# Exploring a minibinder interface on 4-hydroxy-tetrahydrodipicolinate reductase

The target, 4-hydroxy-tetrahydrodipicolinate reductase from Bacteroidota (possibly one domain of it): MKTKITIIGYGKMGKGVEVELKRLGADIHLIIDNEDDWALNWGKFLESDIAIEFTTPDTAIQNFKRCFDAGVPLITGTTGWYDRLDEVLEMAKKQNASFIYGSNFSIGAQLMFQLTSCFGKLMSQYEEYNCEIHETHHTTKLDAPSGTAVSLAQILLPELNRLQEWHLAPPLIDNSLPIYSHRVGEAIGEHTVTFSSSVDSLTITHQAHNRSGLIKGAVKALFWLLDHPGIYNFSDIFMSIK

The starting 77-residue minibinder: MTEEQEERRAIVRALLRILRDLLAEPIENGNSEAKRILSEAKSIVEEFEKTNAELDAYANAVRSLRKLIHKVKKELL

Predicted complex (target, then binder):
């Protein structure tokens, strides 16, 4: 019997998930995109084997609660809610939920996280270098900094002892890691980590050419979670998903 | 009983109904494992109904019923 998959959120990412699931011959059980859909389809939603969620920071945690209450495993790619991460993880644990979250499901982005950790460790030894993060996305992206940029900062801050936090730049703030957010045309997503001195600069760049890598990674995580109940950050388990 | 506790009971009962529907044909065909699973599911719901539908009892009941639903789909269907 085919796995009954529910898509929560039917914007650009949700439509991409639908295309990828259809390409794989998977069963799309339900698509939920608003509160009316939830109200009309609650009974059908309970028949779901798993859900994949790409919505907004304002709707994500209620979607999580609905999945946890129903005992439906959940993959979320929604960002911008991470200031409430501890609350969400406690709720998932109390409900014995299966839950994957991640700021970027693409393999290239995950490899950039690994390289950034190493980069921060090496560069921490050379105080003449100052760190900054740049991210560039399309003009219709509402959140800033991007979830990926925040993840990069969270990887770097433990390595860079003189920095206490990150901030959206400008302005520059003492002892704070600046993140510059650029909104340009139809840009899919580009992230840089740069360490600069008076004599040279070193940069790591990840540039997404399309959304297919992120969507494919999320769909692989969905099928992986079915066989691996638990609560995961995608960054911790992506090497196990092949 | 609170509105939240009533909603929890409704969800648990709905999961039993889903499992019953999945098991109907195997049971009619004489499958003894299907009959055992339905009996186990009914017991889980009966024990849950004796509680005040508190979060820990509820989470355990939902997890147990979901495991049985998953098992049925993989092994009997």
């Amino acid at each position: 019997m085919k796995t009954k998959i529910t898509i929560i959120g039917y914007g650009k990412m949700g439509k991409g998930v639908e295309v990828e699931l259809k390409r794989l011959g998977a069963d799309i059980h339900l698509i939920i995109d608003n509160e009316d859909d939830w109200a009309l389809n609650w009974g059908k939603f309970l028949e779901s084997d798993i859900a994949i969620e790409f919505t907004t920071p304002d709707t994500a945690i209620q979607n999580f609660k609905r999945c946890f209450d129903a005992g439906v495993p959940l993959i979320t790619g929604t960002t911008g809610w991470y200031d409430r991460l501890d609350e969400v993880l406690e709720m998932a644990k109390k409900q014995n939920a299966s839950f994957i979250y991640g700021s970027n499901f693409s393999i290239g982005a995950q490899l950039m996280f690994q390289l950034t950790s190493c980069f921060g460790k090496l560069m921490s030894q050379y105080e003449e270098y100052n760190c900054e993060i740049h991210e560039t996305h399309h003009t219709t992206k509402l959140d800033a900094p991007s979830g990926t940029a925040v993840s990069l900062a969270q990887i770097l801050l433990p390595e860079l002892n003189r920095l206490q936090e990150w901030h959206l730049a400008p302005p520059l703030i003492d002892n704070s890691l600046p993140i510059y957010s650029h909104r340009v045309g139809e840009a899919i997503g580009e992230h840089t980590v740069t360490f600069s001195s008076s004599v040279d600069s070193l940069t790591i760049t990840h540039q997404a050419h399309n959304r297919s890598g992120l969507i494919k990674g999320a769909v692989k995580a969905l099928f992986w979670l079915l066989d691996h109940p638990g609560i995961y950050n995608f960054s911790d388990i992506f090497m196990s998903i092949k | 009983m609170t509105e939240e506790q009533e909603e929890r009971r409704a969800i648990v009962r709905a999961l039993l109904r889903i499992l019953r529907d999945l098991l109907a044909e195997p049971i009619e065909n004489g499958n003894s494992e299907a009959k055992r699973i339905l009996s186990e599911a009914k017991s889980i719901v009966e024990e849950f109904e004796k509680t005040n539908a508190e979060l820990d009892a509820y989470a355990n009941a939902v997890r147990s019923l979901r495991k049985l639903i998953h098992k049925v789909k993989k092994e009997l269907l």

The site on the target includes Trp42, Leu46 and Glu47, loop residues Met1, Ser48, Asp49 and Gly71, and a patch formed by Asp69, Lys94, Gln95 and Asn96. The binder meets it with helices 1 and 3 and its C-terminal residue. All structures and binding effects here come from computation, and none is an experimental finding.

Each candidate is made from the best design so far and compared with it. Replacements are always in the binder.

## Candidate 1: p.Glu25Asp and p.Arg63Lys

Binder Glu25, in helix 1, has no steady contact with the target, while Arg63, in helix 3, rests against target Asn96. Predicted binding is stronger, and both replacements carry forward.

Asp25 makes no steady contact either, and Lys63 still lies against Asn96. These contacts don't explain the gain, and neither replacement can be credited alone.

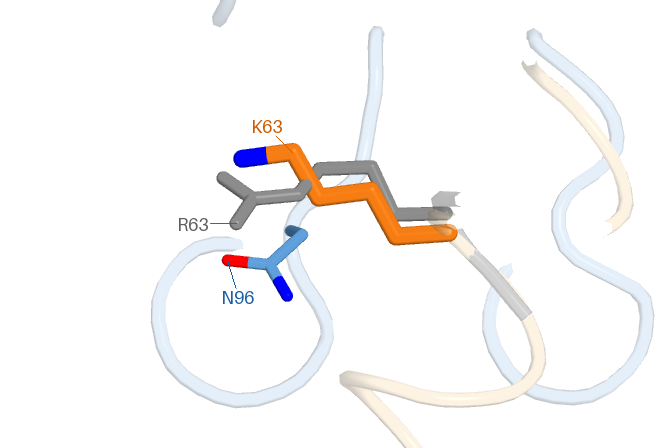
The p.Arg63Lys replacement beside target Asn96, with the old side chain gray, the new one orange and target residues blue. These views use one predicted model apiece and draw its polar contacts as dashes; the discussion ignores those that don't recur across predictions.

## Candidate 2: p.Ala14Arg

Binder Ala14, in helix 1, just brushes target Leu46. With arginine here, the design is much less likely to bind, by the model.

Arg14 presses against target Gly43 and Leu46. It adds contact, but a long, charged side chain is probably a poor fit beside this nonpolar surface, where it would give up water without gaining a salt bridge.

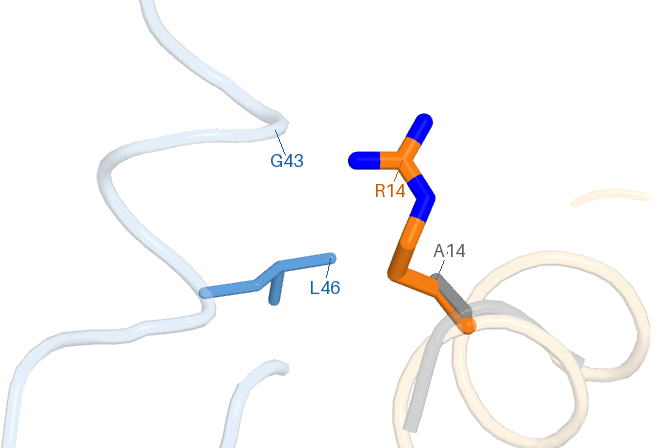
The p.Ala14Arg replacement with target Gly43 and Leu46.

## Candidate 3: p.Ala59Gln and p.Leu77Gly

Binder Ala59, in helix 3, sits against target Gln95, and the terminal Leu77 grazes target Met1. The predicted effect is strongly negative.

The model finds no reliable placement for this binder, so there are no new contacts to read. Glutamine may crowd Gln95, and glycine removes a nonpolar side chain near Met1; either could contribute.

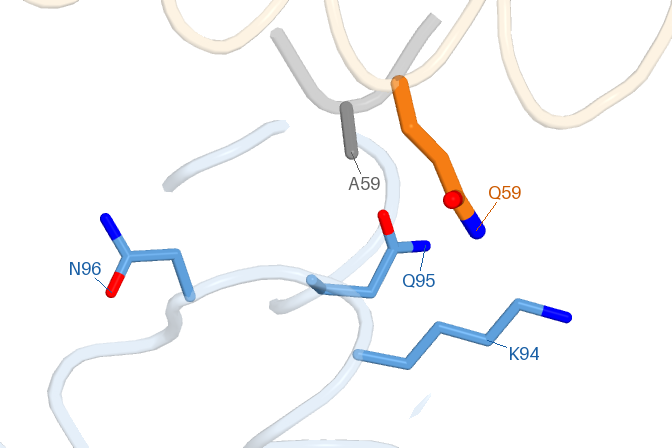
The p.Ala59Gln replacement with target Lys94, Gln95 and Asn96.

## Candidate 4: p.Ala14Gly and p.Ala59Tyr

The binder's Ala14 lightly touches target Leu46, and its Ala59 meets target Gln95. Predicted affinity is much lower.

Gly14 still skims Leu46, and Tyr59 reaches both Lys94 and Gln95. However, the binder shifts: its Leu55 loses target Lys94, and its Arg66 loses a hydrogen bond to the backbone of target Ser48. The ring may be wedging helix 3 away, though glycine could also destabilize helix 1.

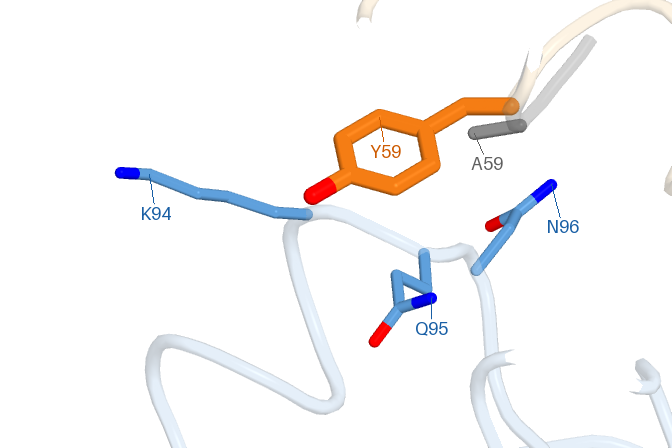
The p.Ala59Tyr replacement with target Lys94, Gln95 and Asn96.

## Candidate 5: p.Leu15Gln and p.Ala59Met

Binder Leu15, in helix 1, makes only glancing contact with target Leu46, while Ala59 lies against target Gln95. Together, the replacements make predicted binding far weaker.

No dependable pose emerges. Extra bulk at position 59 is again a suspect, but a polar glutamine at position 15 might also disturb the binder's own packing.

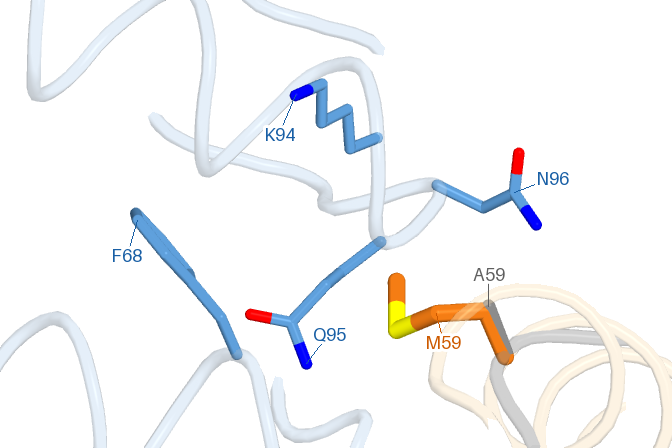
The p.Ala59Met replacement, laid onto the earlier design's pose, with target Phe68, Lys94, Gln95 and Asn96.

## Candidate 6: p.Lys63Ser

Binder Lys63 leans on target Asn96. Predicted affinity is higher with serine, so Ser63 joins Asp25 in the best design so far.

Ser63 hardly reaches Asn96, so the gain comes with less contact. Perhaps the long, flexible lysine costs more to hold in place than its contact repays.

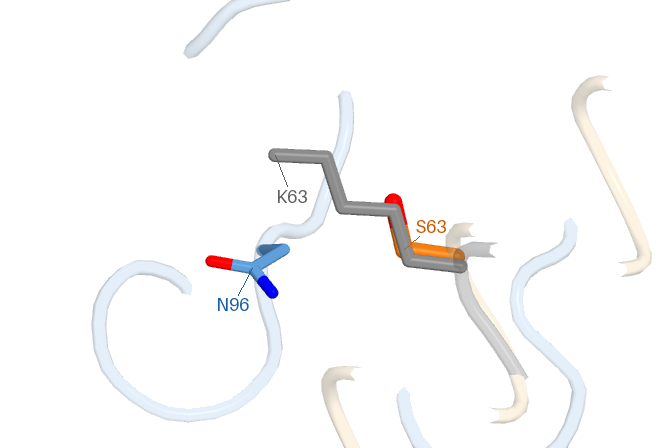
The p.Lys63Ser replacement beside target Asn96.

## Candidate 7: p.Tyr58Phe and p.Lys73Arg

Both positions are in helix 3. Binder Tyr58 lies against target Asp69 and hydrogen-bonds to its backbone, while Lys73 touches target Met1 and forms a salt bridge with target Asp49. By the model, this candidate is far less likely to bind.

Phe58 stays against Asp69 but, lacking the hydroxyl, loses the hydrogen bond. Arg73 keeps the salt bridge and gains a hydrogen bond to the backbone of target Glu47, but leaves Met1. Either lost contact could matter, and this pair alone cannot separate them.

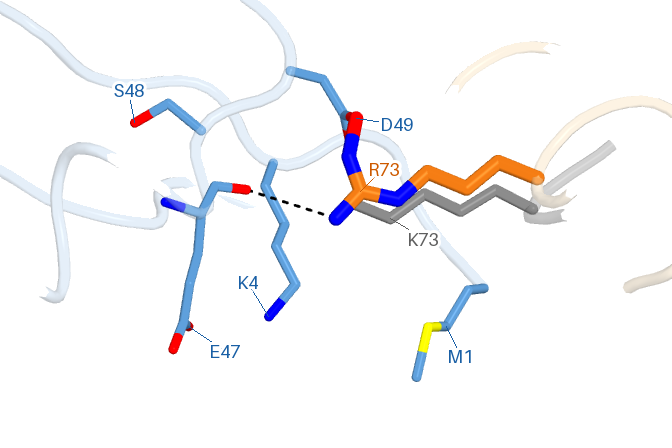
The p.Lys73Arg replacement with target Met1, Lys4, Glu47, Ser48 and Asp49.

## Candidate 8: p.Ala59Met

Here only binder Ala59, next to target Gln95, changes. Predicted binding is much weaker.

Met59 still contacts Gln95, but binder Leu55 comes away from target Lys94, as it does with tyrosine at position 59. Methionine alone is enough to cause a large loss. Taken with the glutamine and tyrosine candidates, this suggests that helix 3 needs a small residue here to sit close to the target.

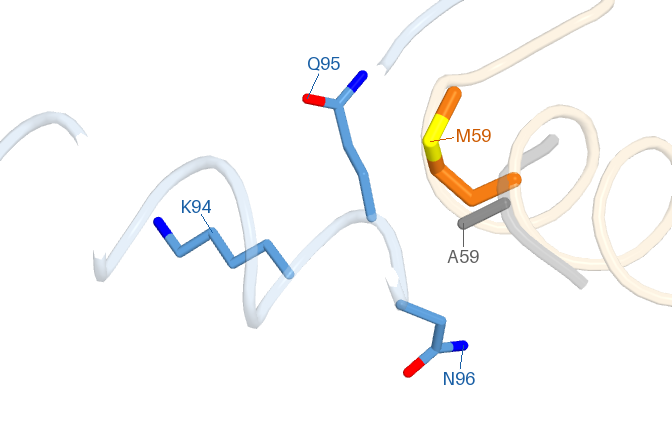
The p.Ala59Met replacement with target Lys94, Gln95 and Asn96.

## Candidate 9: p.Ile18Tyr and p.Asn60Asp

Binder Ile18, in helix 1, nestles against target Leu46 and Glu47, and Asn60, in helix 3, is at the fringe of target Asn96. Predicted affinity is essentially unchanged, and neither replacement is kept.

Tyr18 gives up Leu46 but stays against Glu47 and hydrogen-bonds to its backbone, which may be an even trade. Asp60 remains marginal to the interface.

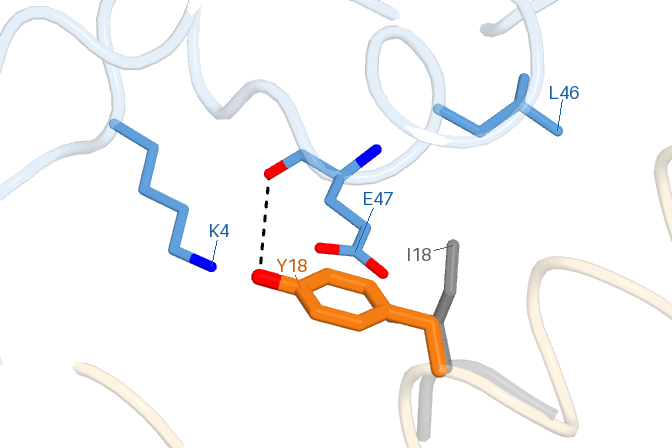
The p.Ile18Tyr replacement with target Lys4, Leu46 and Glu47.

## Candidate 10: p.Ser63Tyr and p.Arg66Asn

Binder Ser63 only skims target Asn96. Arg66, also in helix 3, lies against target Gly71 and hydrogen-bonds to the backbone of Leu46, Ser48, Ala70 and Gly71. The pair has a large negative predicted effect.

The model cannot settle on a bound arrangement. Asparagine is probably too short to stand in for arginine, although tyrosine also adds bulk where a smaller residue was favored.

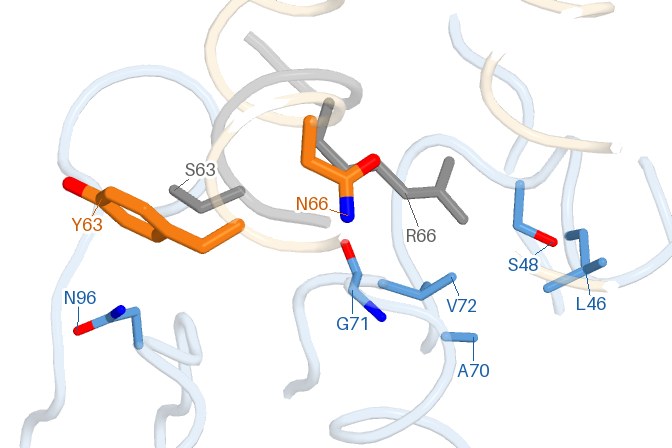
The p.Arg66Asn and p.Ser63Tyr replacements with target Leu46, Ser48, Ala70, Gly71, Val72 and Asn96.

## Candidate 11: p.Arg66Tyr

This candidate changes only binder Arg66, with its hydrogen bonds to the target backbone around Ser48 and Gly71. Predicted affinity is far lower.

Again there is no trustworthy pose, and this time position 66 alone is responsible. Arginine's guanidinium group can donate hydrogen bonds to several backbone carbonyls at once. Neither tyrosine nor asparagine offers that combination of reach, charge and geometry, which likely makes Arg66 an anchor.

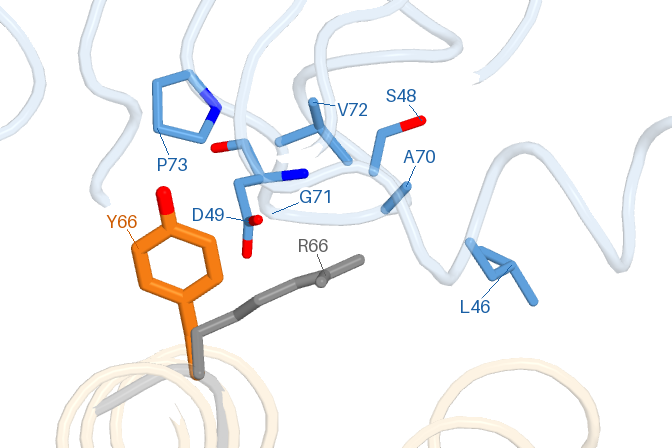
The p.Arg66Tyr replacement, laid onto the earlier design's pose, with target Leu46, Ser48, Asp49, Ala70, Gly71, Val72 and Pro73.

## Candidate 12: p.Ile18Lys and p.Leu55Gln

Binder Ile18 contacts target Leu46 and Glu47, while Leu55, in helix 3, lies across target Lys94 and Gln95. The result is less likely to bind, by the model.

Lys18 hydrogen-bonds to the Glu47 backbone and forms a salt bridge with target Asp49, but it leaves Leu46 and approaches the like charge of target Lys4. Gln55 hydrogen-bonds to Gln95 and the Lys94 backbone. Elsewhere, binder Ile11 reaches Leu46, Tyr58 reaches Gln95, and binder His70 hydrogen-bonds to the backbone of target Leu226. These gains apparently fail to cover the repulsion and lost nonpolar packing, though the loss cannot be assigned to one replacement.

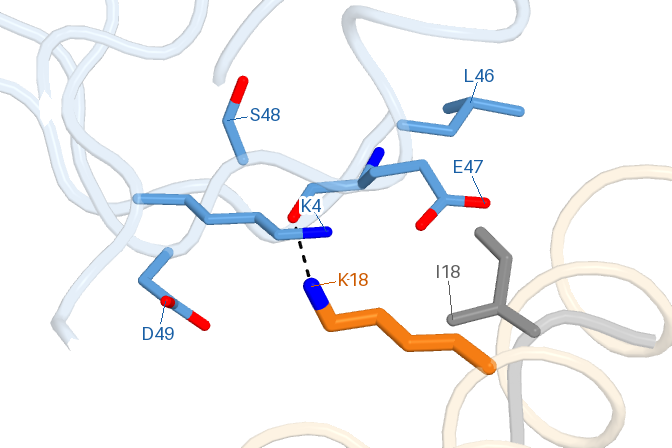
The p.Ile18Lys replacement with target Lys4, Leu46, Glu47, Ser48 and Asp49.

## Candidate 13: p.Glu7Phe and p.Tyr58Phe

Binder Glu7, in helix 1, has no lasting target contact, and Tyr58 touches target Asp69 and hydrogen-bonds to its backbone. The predicted effect is positive, and both replacements enter the best design so far.

Phe7 settles against target Trp42 and Asp69, binder Ile11 now reaches Asp69 too, and Phe58 stays there without the hydrogen bond. An aromatic ring beside tryptophan plausibly extends the nonpolar interface, and removing glutamate takes a negative charge away from Asp69. Neither replacement is isolated, but Phe58 is evidently tolerated here, which points tentatively to Arg73 as the problem in candidate 7.

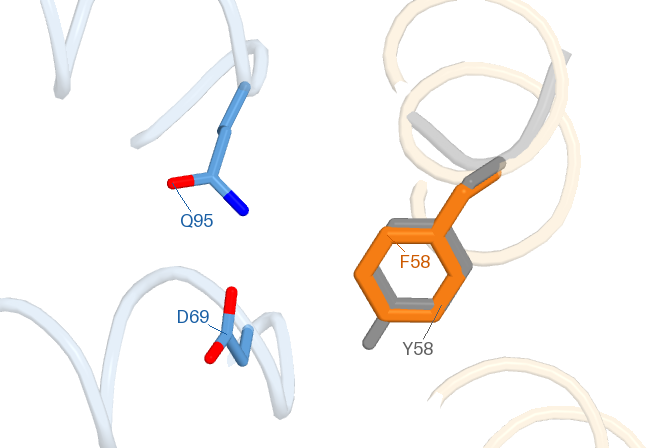
The p.Tyr58Phe replacement with target Asp69 and Gln95.

## Candidate 14: p.Ile18Glu and p.Leu77Glu

Binder Ile18 rests on target Leu46 and Glu47, and Leu77 on target Met1. With both turned to glutamate, predicted binding is far weaker.

The binder has no convincing placement. Both replacements swap nonpolar packing for negative charge, and Glu18 could be repelled by target Glu47 and Asp49. Their separate contributions are unknown.

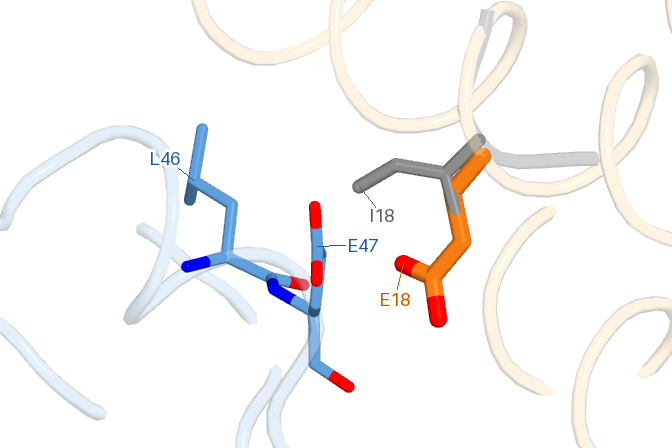
The p.Ile18Glu replacement, laid onto the earlier design's pose, with target Leu46 and Glu47.

## Candidate 15: p.Leu55Phe

Binder Leu55 covers target Lys94 and Gln95. Phenylalanine leaves predicted affinity about level, so leucine stays.

Phe55 contacts the same residues, and binder Ser63 moves against target Asn96. This spot seems to accept either nonpolar side chain without rewarding the larger one.

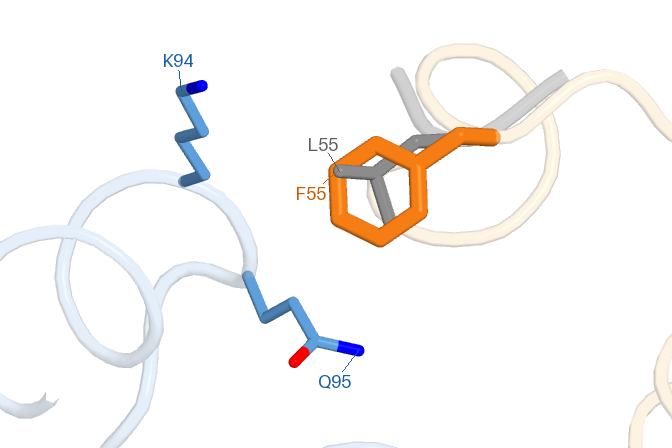
The p.Leu55Phe replacement with target Lys94 and Gln95.

## The resulting design

The overall best is candidate 13: MTEEQEFRRAIVRALLRILRDLLADPIENGNSEAKRILSEAKSIVEEFEKTNAELDAFANAVSSLRKLIHKVKKELL

Relative to the start, it carries p.Glu7Phe, p.Glu25Asp, p.Tyr58Phe and p.Arg63Ser. Its predicted binding is much stronger, and the model is confident in its interface.

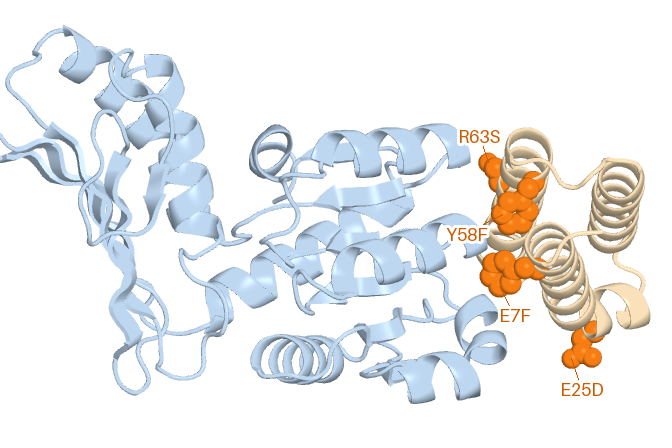
The final complex, with the target pale blue, the binder pale orange and side chains that differ from the start as orange spheres.

## What this target wants from a binder

On helix 3, the predictions favor Arg66 reaching the target backbone at Leu46, Ser48, Ala70 and Gly71, and a small Ala59 against target Gln95. Serine is preferred to lysine at position 63. Leucine or phenylalanine suits position 55, and a ring at position 58 covers target Asp69, apparently without needing a hydroxyl. Lys73 is the safer partner for target Asp49 and Met1.

On helix 1, they favor nonpolar coverage: Phe7 and Ile11 against target Trp42 and Asp69, and Ile18 against Leu46 and Glu47, with tyrosine a possible alternative there. Binder Leu22 and Leu77 cover target Met1.

The clearest things to avoid are replacing Arg66, enlarging Ala59 and putting arginine at position 14. Charge at position 18 and the loss of Leu77 also look unfavorable, though that evidence comes only from paired replacements.